The starting design is a 113-residue nanobody (VHH) directed at a phage protein from a Gammaproteobacteria bacterium. Structures and effects on binding are all inferred by computation here, and none has been observed experimentally.

Target sequence: MKYTFKAIKYSRNVNLFENSYSDHEAAMQAAFAYVDLYVDNNKAIEELVKTAIKGGTDTSLSFTHDDTTFIIEPENNLQ

Starting nanobody: EVQLVESGGGVVQPGGSLRLSCVASRIDYIIGAMAWYRQTPGNQRDWLATITRRGSTMYADSVKGRFTVSRDNAKNTVYLQMNSLRPEDTALYYCRDPINGYWGQGTLVTVSS

Folding the sequences together gives this model.
């Protein structure tokens, strides 16, 4: 099942980043890497992403920093 | 197009150590985050470790304490130091750009007496 990771600025209705990944783990690694670029000196958000990745679940993840929302979600495999 | 190139694989006895390197094929590609994976025949690639651009690291439980991922930004290189190697660590090892999805071709590590 493929997963999408994206970063969206909802206040401006802009997708800053979006890519498709072969599984949940690959999408989580992309999130860990990408969020690192945005959250210099913000250890709390890095630890949140690390904790979600260590959880090792096939679940959607969404969190917001400033006006940017970071989303991992399954691509609908029935559509 | 970027190709990642792993090196440092080889044959080592149980309990031994190896250091793998990952570089990019293009001079103008600055390595950001990098992940290490391994694959045995008939199985999916297993994630092992990731290092971010700023040096934050994560490890799979199966290798924590034995493997260390590091980077040398002056050399545009990411390393995987593998210690206390076991026969079950025998695999093809890959680096991967986790954001863009680029894979290397792999370097073979064989742990046998």
């Amino acid at each position: 099942m493929k997963y999408t990771f994206k970063a969206i600025k909802y206040s401006r209705n802009v997708n800053l980043f979006e890519n498709s990944y072969s599984d949940h783990e690959a999408a989580m690694q992309a999130a860990f890497a990408y969020v690192d670029l945005y959250v210099d000196n913000n250890k709390a958000i890095e630890e949140l992403v690390k904790t979600a990745i260590k959880g090792g679940t096939d679940t959607s993840l969404s969190f917001t920093h400033d006006d940017t929302t970071f989303i991992i979600e399954p691509e609908n495999n029935l559509q | 197009e970027v190709q990642l190139v792993e090196s440092g694989g080889g044959v080592v006895q149980p309990g031994g150590s190896l250091r793998l390197s990952c570089v990019a094929s293009r001079i103008d590609y600055i390595i950001g985050a990098m992940a290490w994976y391994r694959q045995t025949p008939g199985n999916q690639r297993d994630w092992l470790a990731t290092i971010t651009r700023r040096g934050s690291t994560m490890y799979a439980d199966s290798v924590k304490g034995r493997f260390t991922v590091s980077r040398d930004n002056a050399k545009n290189t990411v390393y995987l130091q593998m210690n206390s190697l076991r026969p079950e660590d025998t695999a093809l090892y890959y680096c991967r750009d986790p954001i863009n999805g680029y894979w290397g071709q792999g370097t073979l590590v064989t742990v046998s007496s």

Residues are numbered sequentially along each chain, without an antibody numbering scheme. The nanobody sits mainly against a helical stretch of the target. Its framework residues Y37 and W47 meet the target's E25, while CDR2 runs past the target's Q29, F32, D36 and L37 and reaches E46, K50 and I53. From CDR3, I99 nestles among the target's F17, A33 and Y34. Framework K64 lies near a like charge, the target's K54.

Every substitution is made in the nanobody, and each trial is compared with the current lead, initially this design.

## Trial 1: R54K and M58E

In CDR2, R54 contacts the target's D36 and forms a salt bridge with D40, while M58 lies against the target's F32, K50 and I53. If R54K and M58E go ahead, the current lead is predicted to remain the better binder.

K54 keeps D36 but loses the bridge to D40. E58 gains a salt bridge to the target's K54 but leaves I53. The new charge pair may not repay the lost bridge and hydrophobic contact.

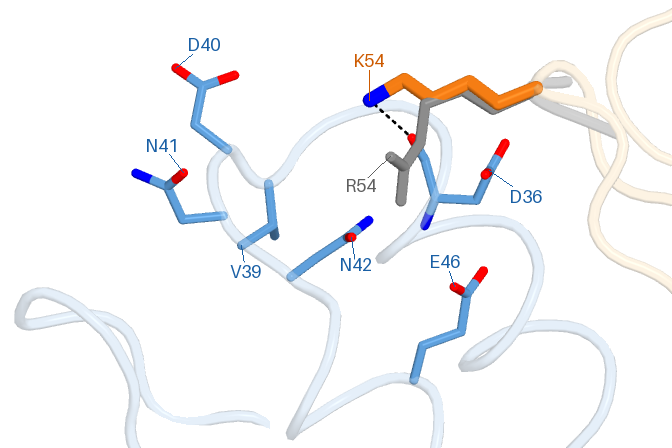
R54K near the target's D36 and D40, with the old side chain gray, the new one orange and target residues blue. The close-ups each come from a single predicted structure, whose polar contacts are dashed; only those that persist from model to model count as bonds in the text.

## Trial 2: G32E and T52S

G32 in CDR1 has no steady target contact. T52 in CDR2 rests on the target's F32 and D36, hydrogen bonding to the latter. Once G32E and T52S are in the sequence, predicted affinity is lower.

S52 preserves those contacts, and E32 reaches the target's L37. A charge beside leucine or the loss of threonine's methyl group could be the cost, but the contacts do not settle it.

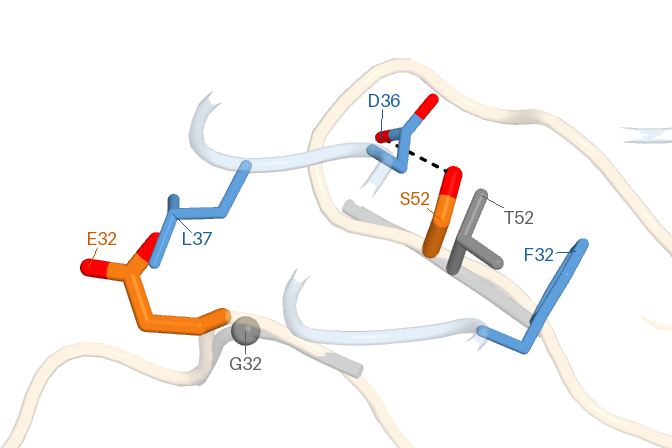
T52S and G32E with the target's F32, D36 and L37.

## Trial 3: T50M and S56E

In CDR2, T50 hydrogen bonds to the target's Q29 and touches F32, while S56 hydrogen bonds to the target's E46. With T50M and S56E applied, predicted binding is greatly reduced.

No reliable pose emerges, so new contacts cannot be read. Methionine lacks the hydroxyl that suits Q29, and glutamate may repel E46.

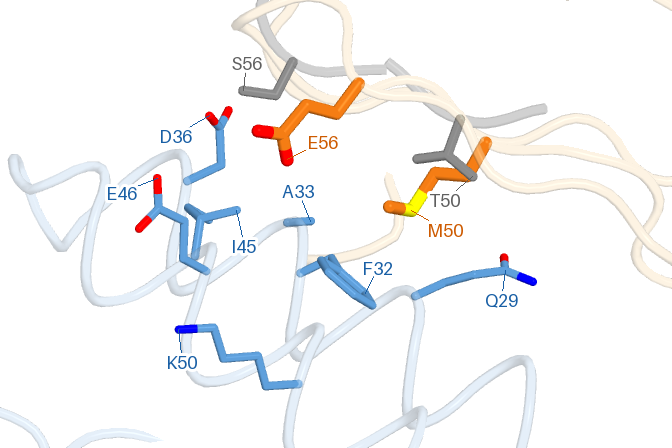
S56E and T50M with the target's Q29, F32, E46 and K50.

## Trial 4: A33N and S56A

The nanobody's A33, in CDR1, sits against the target's own A33, and S56 bonds to the target's E46. If A33N and S56A were made, binding would be expected to suffer severely.

The placement of the nanobody becomes uncertain. Asparagine may crowd the alanine contact, and A56 has no hydroxyl to offer.

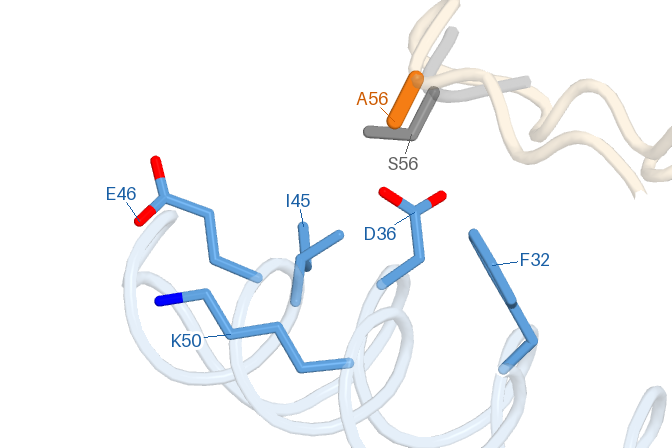
S56A with the target's F32, E46 and K50.

## Trial 5: A33T and R54K

The nanobody's A33 faces the target's alanine, and R54 engages the target's D36 and D40. If A33T and R54K go ahead, the current lead is predicted to be by far the better binder.

The complex has no trustworthy arrangement. R54K retained a pose in trial 1, so suspicion falls on the branched threonine, which may not fit.

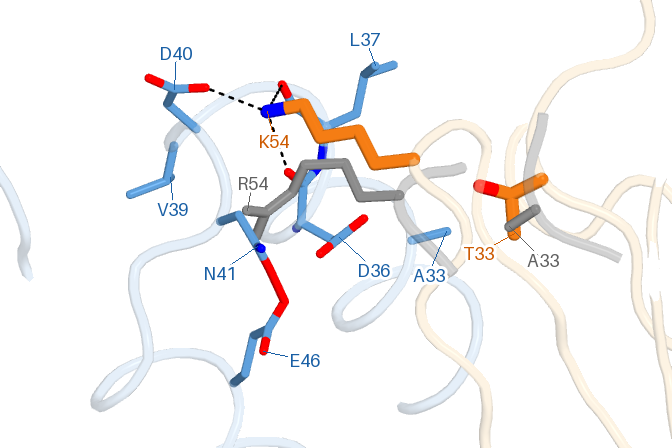
R54K and A33T with the target's A33, D36 and D40.

## Trial 6: T52R and R53M

T52 lies on the target's F32 and D36, and its CDR2 neighbor R53 leans on the target's L37. Once T52R and R53M are in the sequence, computed affinity is much lower.

No binding mode stands out. Methionine could plausibly suit leucine, whereas arginine may be too long for threonine's space, though neither is tested alone.

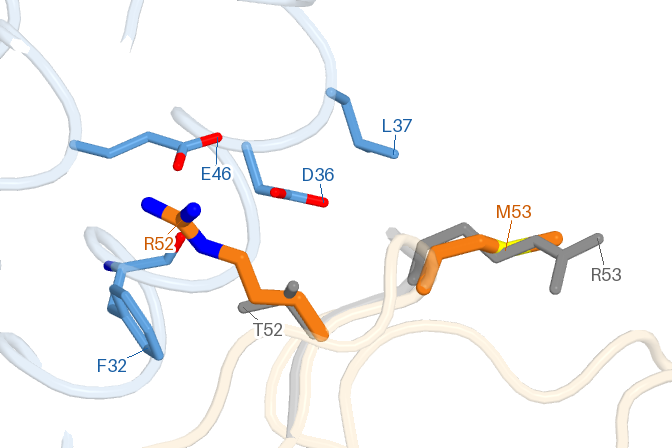
T52R and R53M laid onto the earlier design's pose, with the target's F32, D36 and L37.

## Trial 7: S56I and I99L

S56 bonds to the target's E46. I99 fits among the target's F17, A33 and Y34, and its backbone hydrogen bonds to the strand residues N19 and Y21. With S56I and I99L applied, modelled binding falls sharply.

The pose is unresolved. Isoleucine removes the hydroxyl at 56, and leucine, although the same size as I99, branches differently and may fit its pocket poorly.

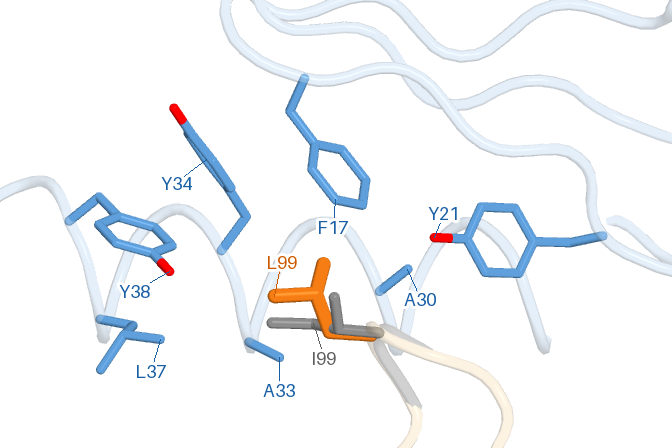
I99L among the target's F17, Y21, A33 and Y34.

## Trial 8: T57S and N100S

T57 in CDR2 only grazes the target's F32 and K50, and N100 in CDR3 has no lasting contact. If T57S and N100S were made, predicted binding would be essentially untouched, so the current lead stays.

S57 brushes the target's F32, and S100 its N19. The nanobody's P98 gains contact with the target's A33, and K64 no longer sits near the target's K54. Both substituted positions appear peripheral enough to tolerate small polar swaps.

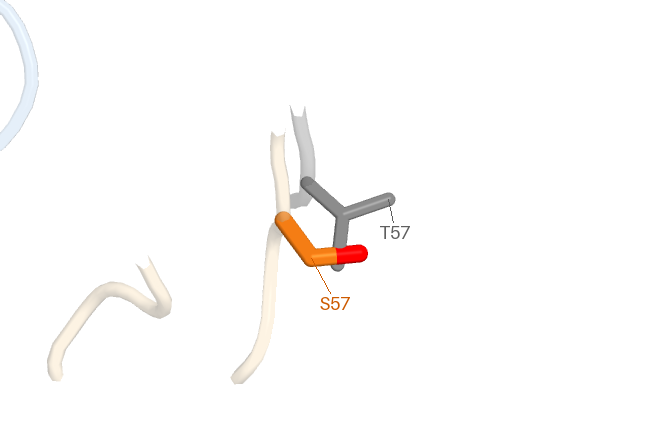
T57S, with no target residue close enough to be drawn.

## Trial 9: R54I and S56Y

R54 and S56 address the target's acidic D36, D40 and E46. If R54I and S56Y go ahead, the current lead is expected to outperform the variant by a wide margin.

The nanobody finds no dependable position. Removing a positive charge and adding a bulky ring probably makes CDR2 a poorer match for this acidic patch.

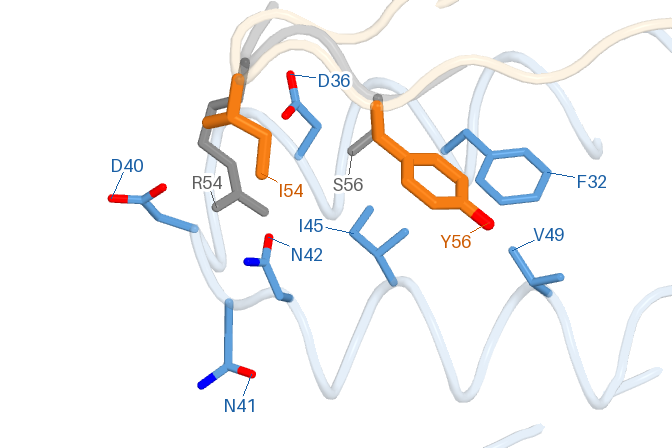
R54I and S56Y with the target's F32, D36, D40 and I45.

## Trial 10: T52H and R54V

T52 and R54 both hydrogen bond to the target's D36, R54 through its backbone. Once T52H and R54V are in the sequence, predicted affinity is far lower.

No credible complex results. Histidine may be too bulky beside the target's F32, and valine offers the aspartates no complementary charge.

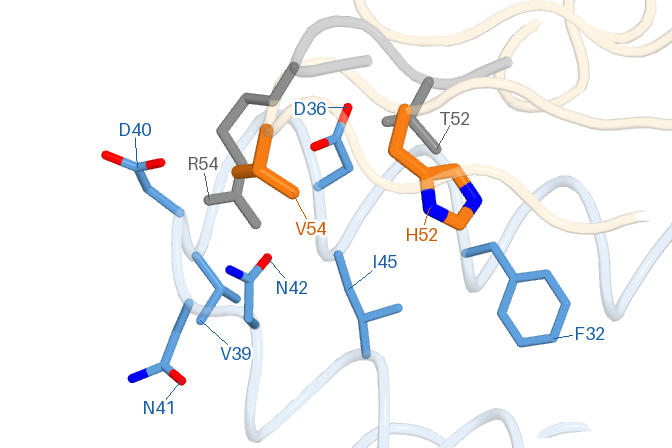
R54V and T52H with the target's F32, D36 and D40.

## Trial 11: I99P

I99 uses its side chain against the target's hydrophobic pocket and its backbone against N19 and Y21. With I99P applied, predicted binding is greatly reduced.

This substitution alone leaves the pose undefined. Proline lacks a backbone NH, constrains the loop and fills less space, so it could disrupt both roles.

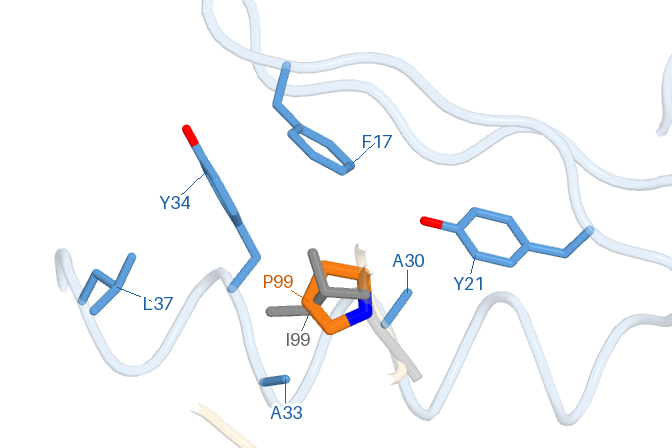
I99P among the target's F17, Y21, A33 and Y34.

## Trial 12: A33P and P98K

The nanobody's A33 meets the target's A33, and P98 in CDR3 rests on the target's Q29. If A33P and P98K were made, modelled binding would be badly compromised.

The orientation of the nanobody is unclear. Adding a proline at 33 may distort CDR1, while removing one at 98 may loosen the loop that presents I99.

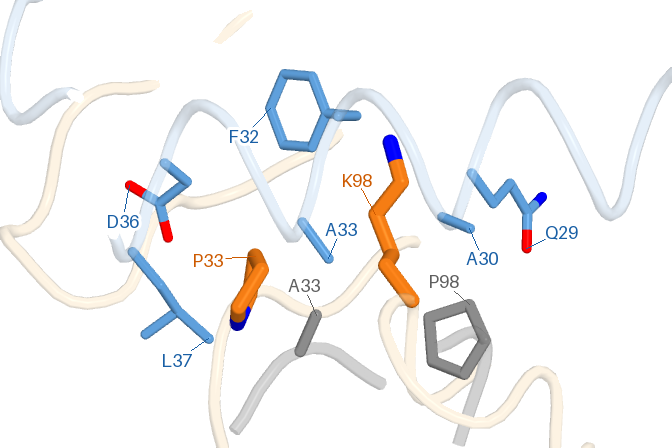
P98K and A33P with the target's Q29, F32 and A33.

## Trial 13: T52V and T57E

T52 touches the target's F32 and hydrogen bonds to D36, while T57 skims F32 and K50. If T52V and T57E go ahead, the current lead is predicted to be outperformed. Both are carried forward.

V52 still contacts the target's F32 and D36, without the hydrogen bond, and E57 just reaches K50. The nanobody's R54 loses its salt bridge to D40, so that bridge appears dispensable. Valine keeps threonine's shape and may suit the aromatic ring better, while glutamate may feel a weak attraction to lysine. Neither can be credited alone.

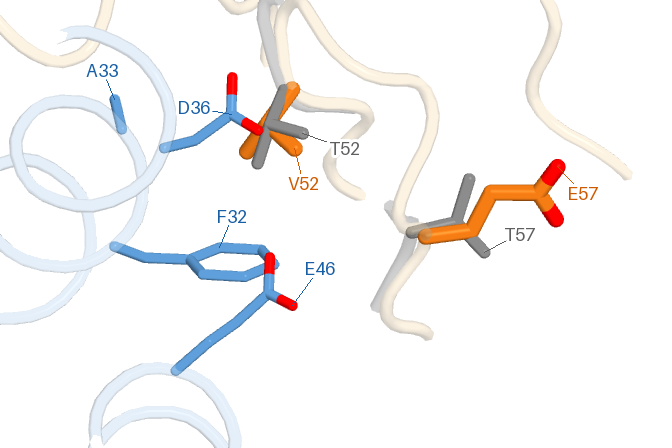
T52V and T57E with the target's F32, A33, D36 and E46.

## Trial 14: A33G

The nanobody's A33 presses its methyl group against the target's A33. Once A33G is in the sequence, predicted affinity is higher, and this variant becomes the current lead.

G33 makes only faint contact, but V52 now reaches the target's A33 and S56 reaches F32. Removing the methyl probably lets CDR2 settle closer, which fits the poor showing of variants with larger residues at 33.

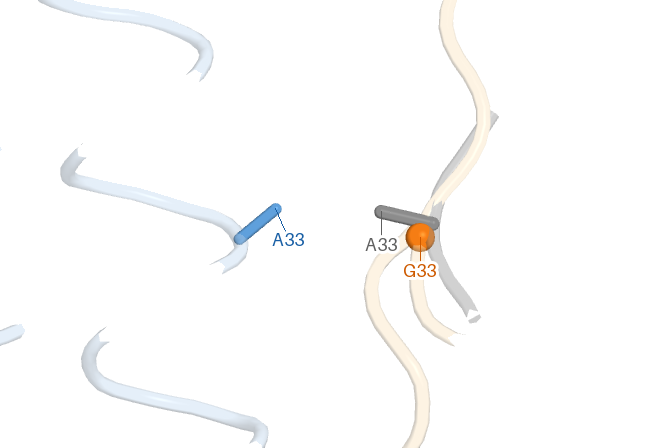
A33G beside the target's A33.

## Trial 15: S56R and I99F

In the current lead, S56 touches the target's F32 and hydrogen bonds to K50, while I99 occupies its original pocket. With S56R and I99F applied, computed binding is strongly reduced.

No convincing pose remains. Arginine may be repelled by K50, and phenylalanine may overfill the pocket.

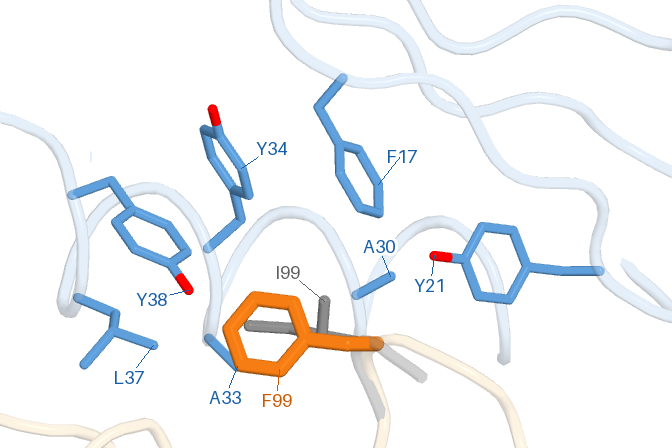
I99F laid onto the earlier design's pose, with the target's F17, Y21, A33 and Y34.

## Trial 16: I99F and G101M

I99 lies among the target's F17, A33 and Y34, whereas G101 in CDR3 has no consistent contact. If I99F and G101M were made, binding would be expected to weaken greatly.

The pose is again indeterminate. The shared I99F is the natural suspect, though replacing glycine could also alter the loop.

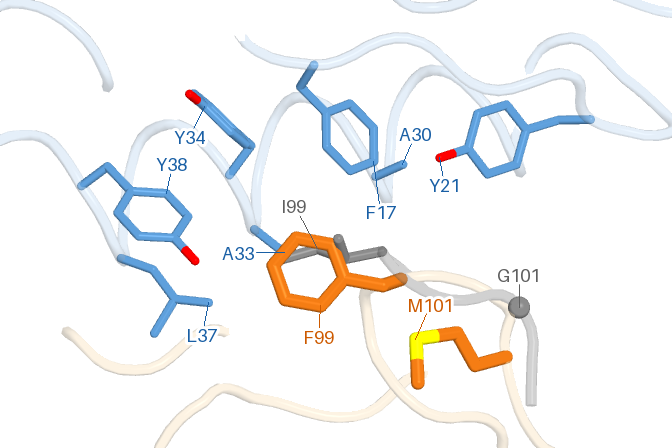
I99F and G101M with the target's F17, Y21, A33 and Y34.

## Trial 17: T50L and S56I

T50 and S56 both touch the target's F32, and they hydrogen bond to its Q29 and K50 respectively. If T50L and S56I go ahead, the current lead is predicted to stay the better binder.

L50 rests on the target's Q29, and I56 glances off I45. The nanobody's Y37 moves its hydrogen bond from E25 to Q29, M58 leaves K50, and R54 gains salt bridges to D36 and D40. Those gains apparently do not offset the lost hydroxyl bonds and close contacts.

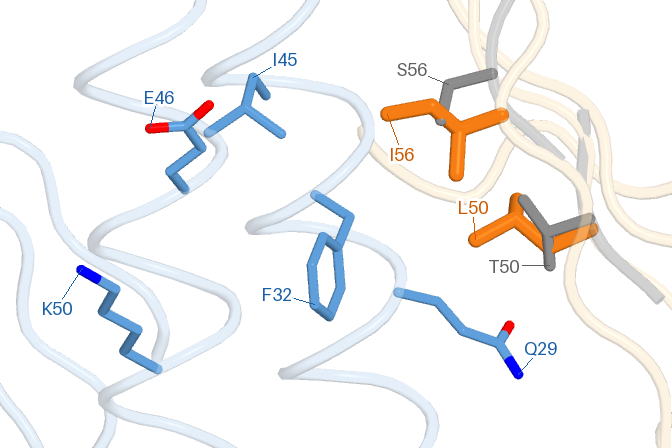
T50L and S56I with the target's Q29, F32, I45 and K50.

## Trial 18: S56R

S56 sits by the target's F32 and bonds to K50. Once S56R is in the sequence, predicted affinity is lower.

R56 lies against the target's I45 instead. The nanobody's T50 loses F32, and M58 loses the target's K50 and K54, suggesting that the long side chain pushes CDR2 out of place. A pose survives, which points further to I99F as the main problem in trial 15.

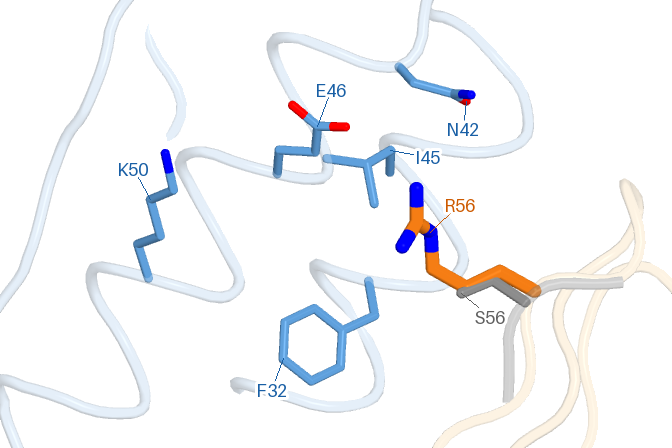
S56R with the target's F32, I45, E46 and K50.

## What the predictions favor

The best design comes from trial 14 and carries A33G, T52V and T57E. It is predicted to bind better than the start, with moderate confidence in its modelled interface.

Final nanobody: EVQLVESGGGVVQPGGSLRLSCVASRIDYIIGGMAWYRQTPGNQRDWLATIVRRGSEMYADSVKGRFTVSRDNAKNTVYLQMNSLRPEDTALYYCRDPINGYWGQGTLVTVSS

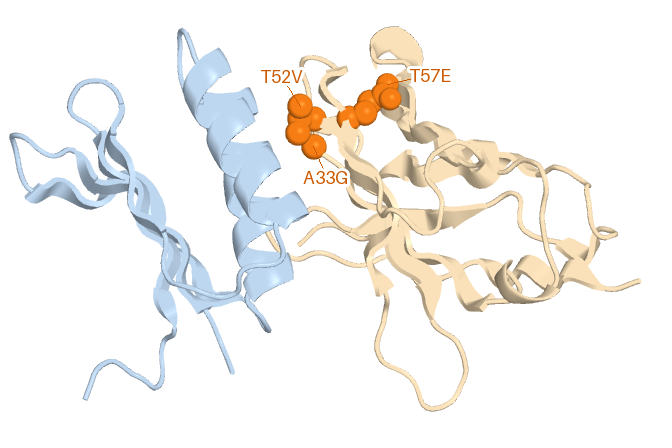
The whole final complex, with the target pale blue, the nanobody pale orange and side chains that differ from the start as orange spheres.

The predictions favor a close fit along the target's helix. Around the target's F32 and A33, they favor glycine at nanobody position 33, a compact valine at 52 and methionine at 58. Small hydroxyl side chains at 50 and 56 suit the target's Q29 and K50. Arginines remain at 53 and 54 beside its L37 and D36, while Y37 and W47 cover E25 and P98 meets Q29. Isoleucine at 99, with its backbone free to hydrogen bond, suits the pocket formed by the target's F17, A33 and Y34.

The predictions disfavor proline at 99 and arginine at 56. Evidence from paired substitutions also cautions against other replacements of I99, added bulk at 33, 50, 52 or 56, and hydrophobic residues at 54. Extra salt bridges do not appear to compensate for a poorer fit.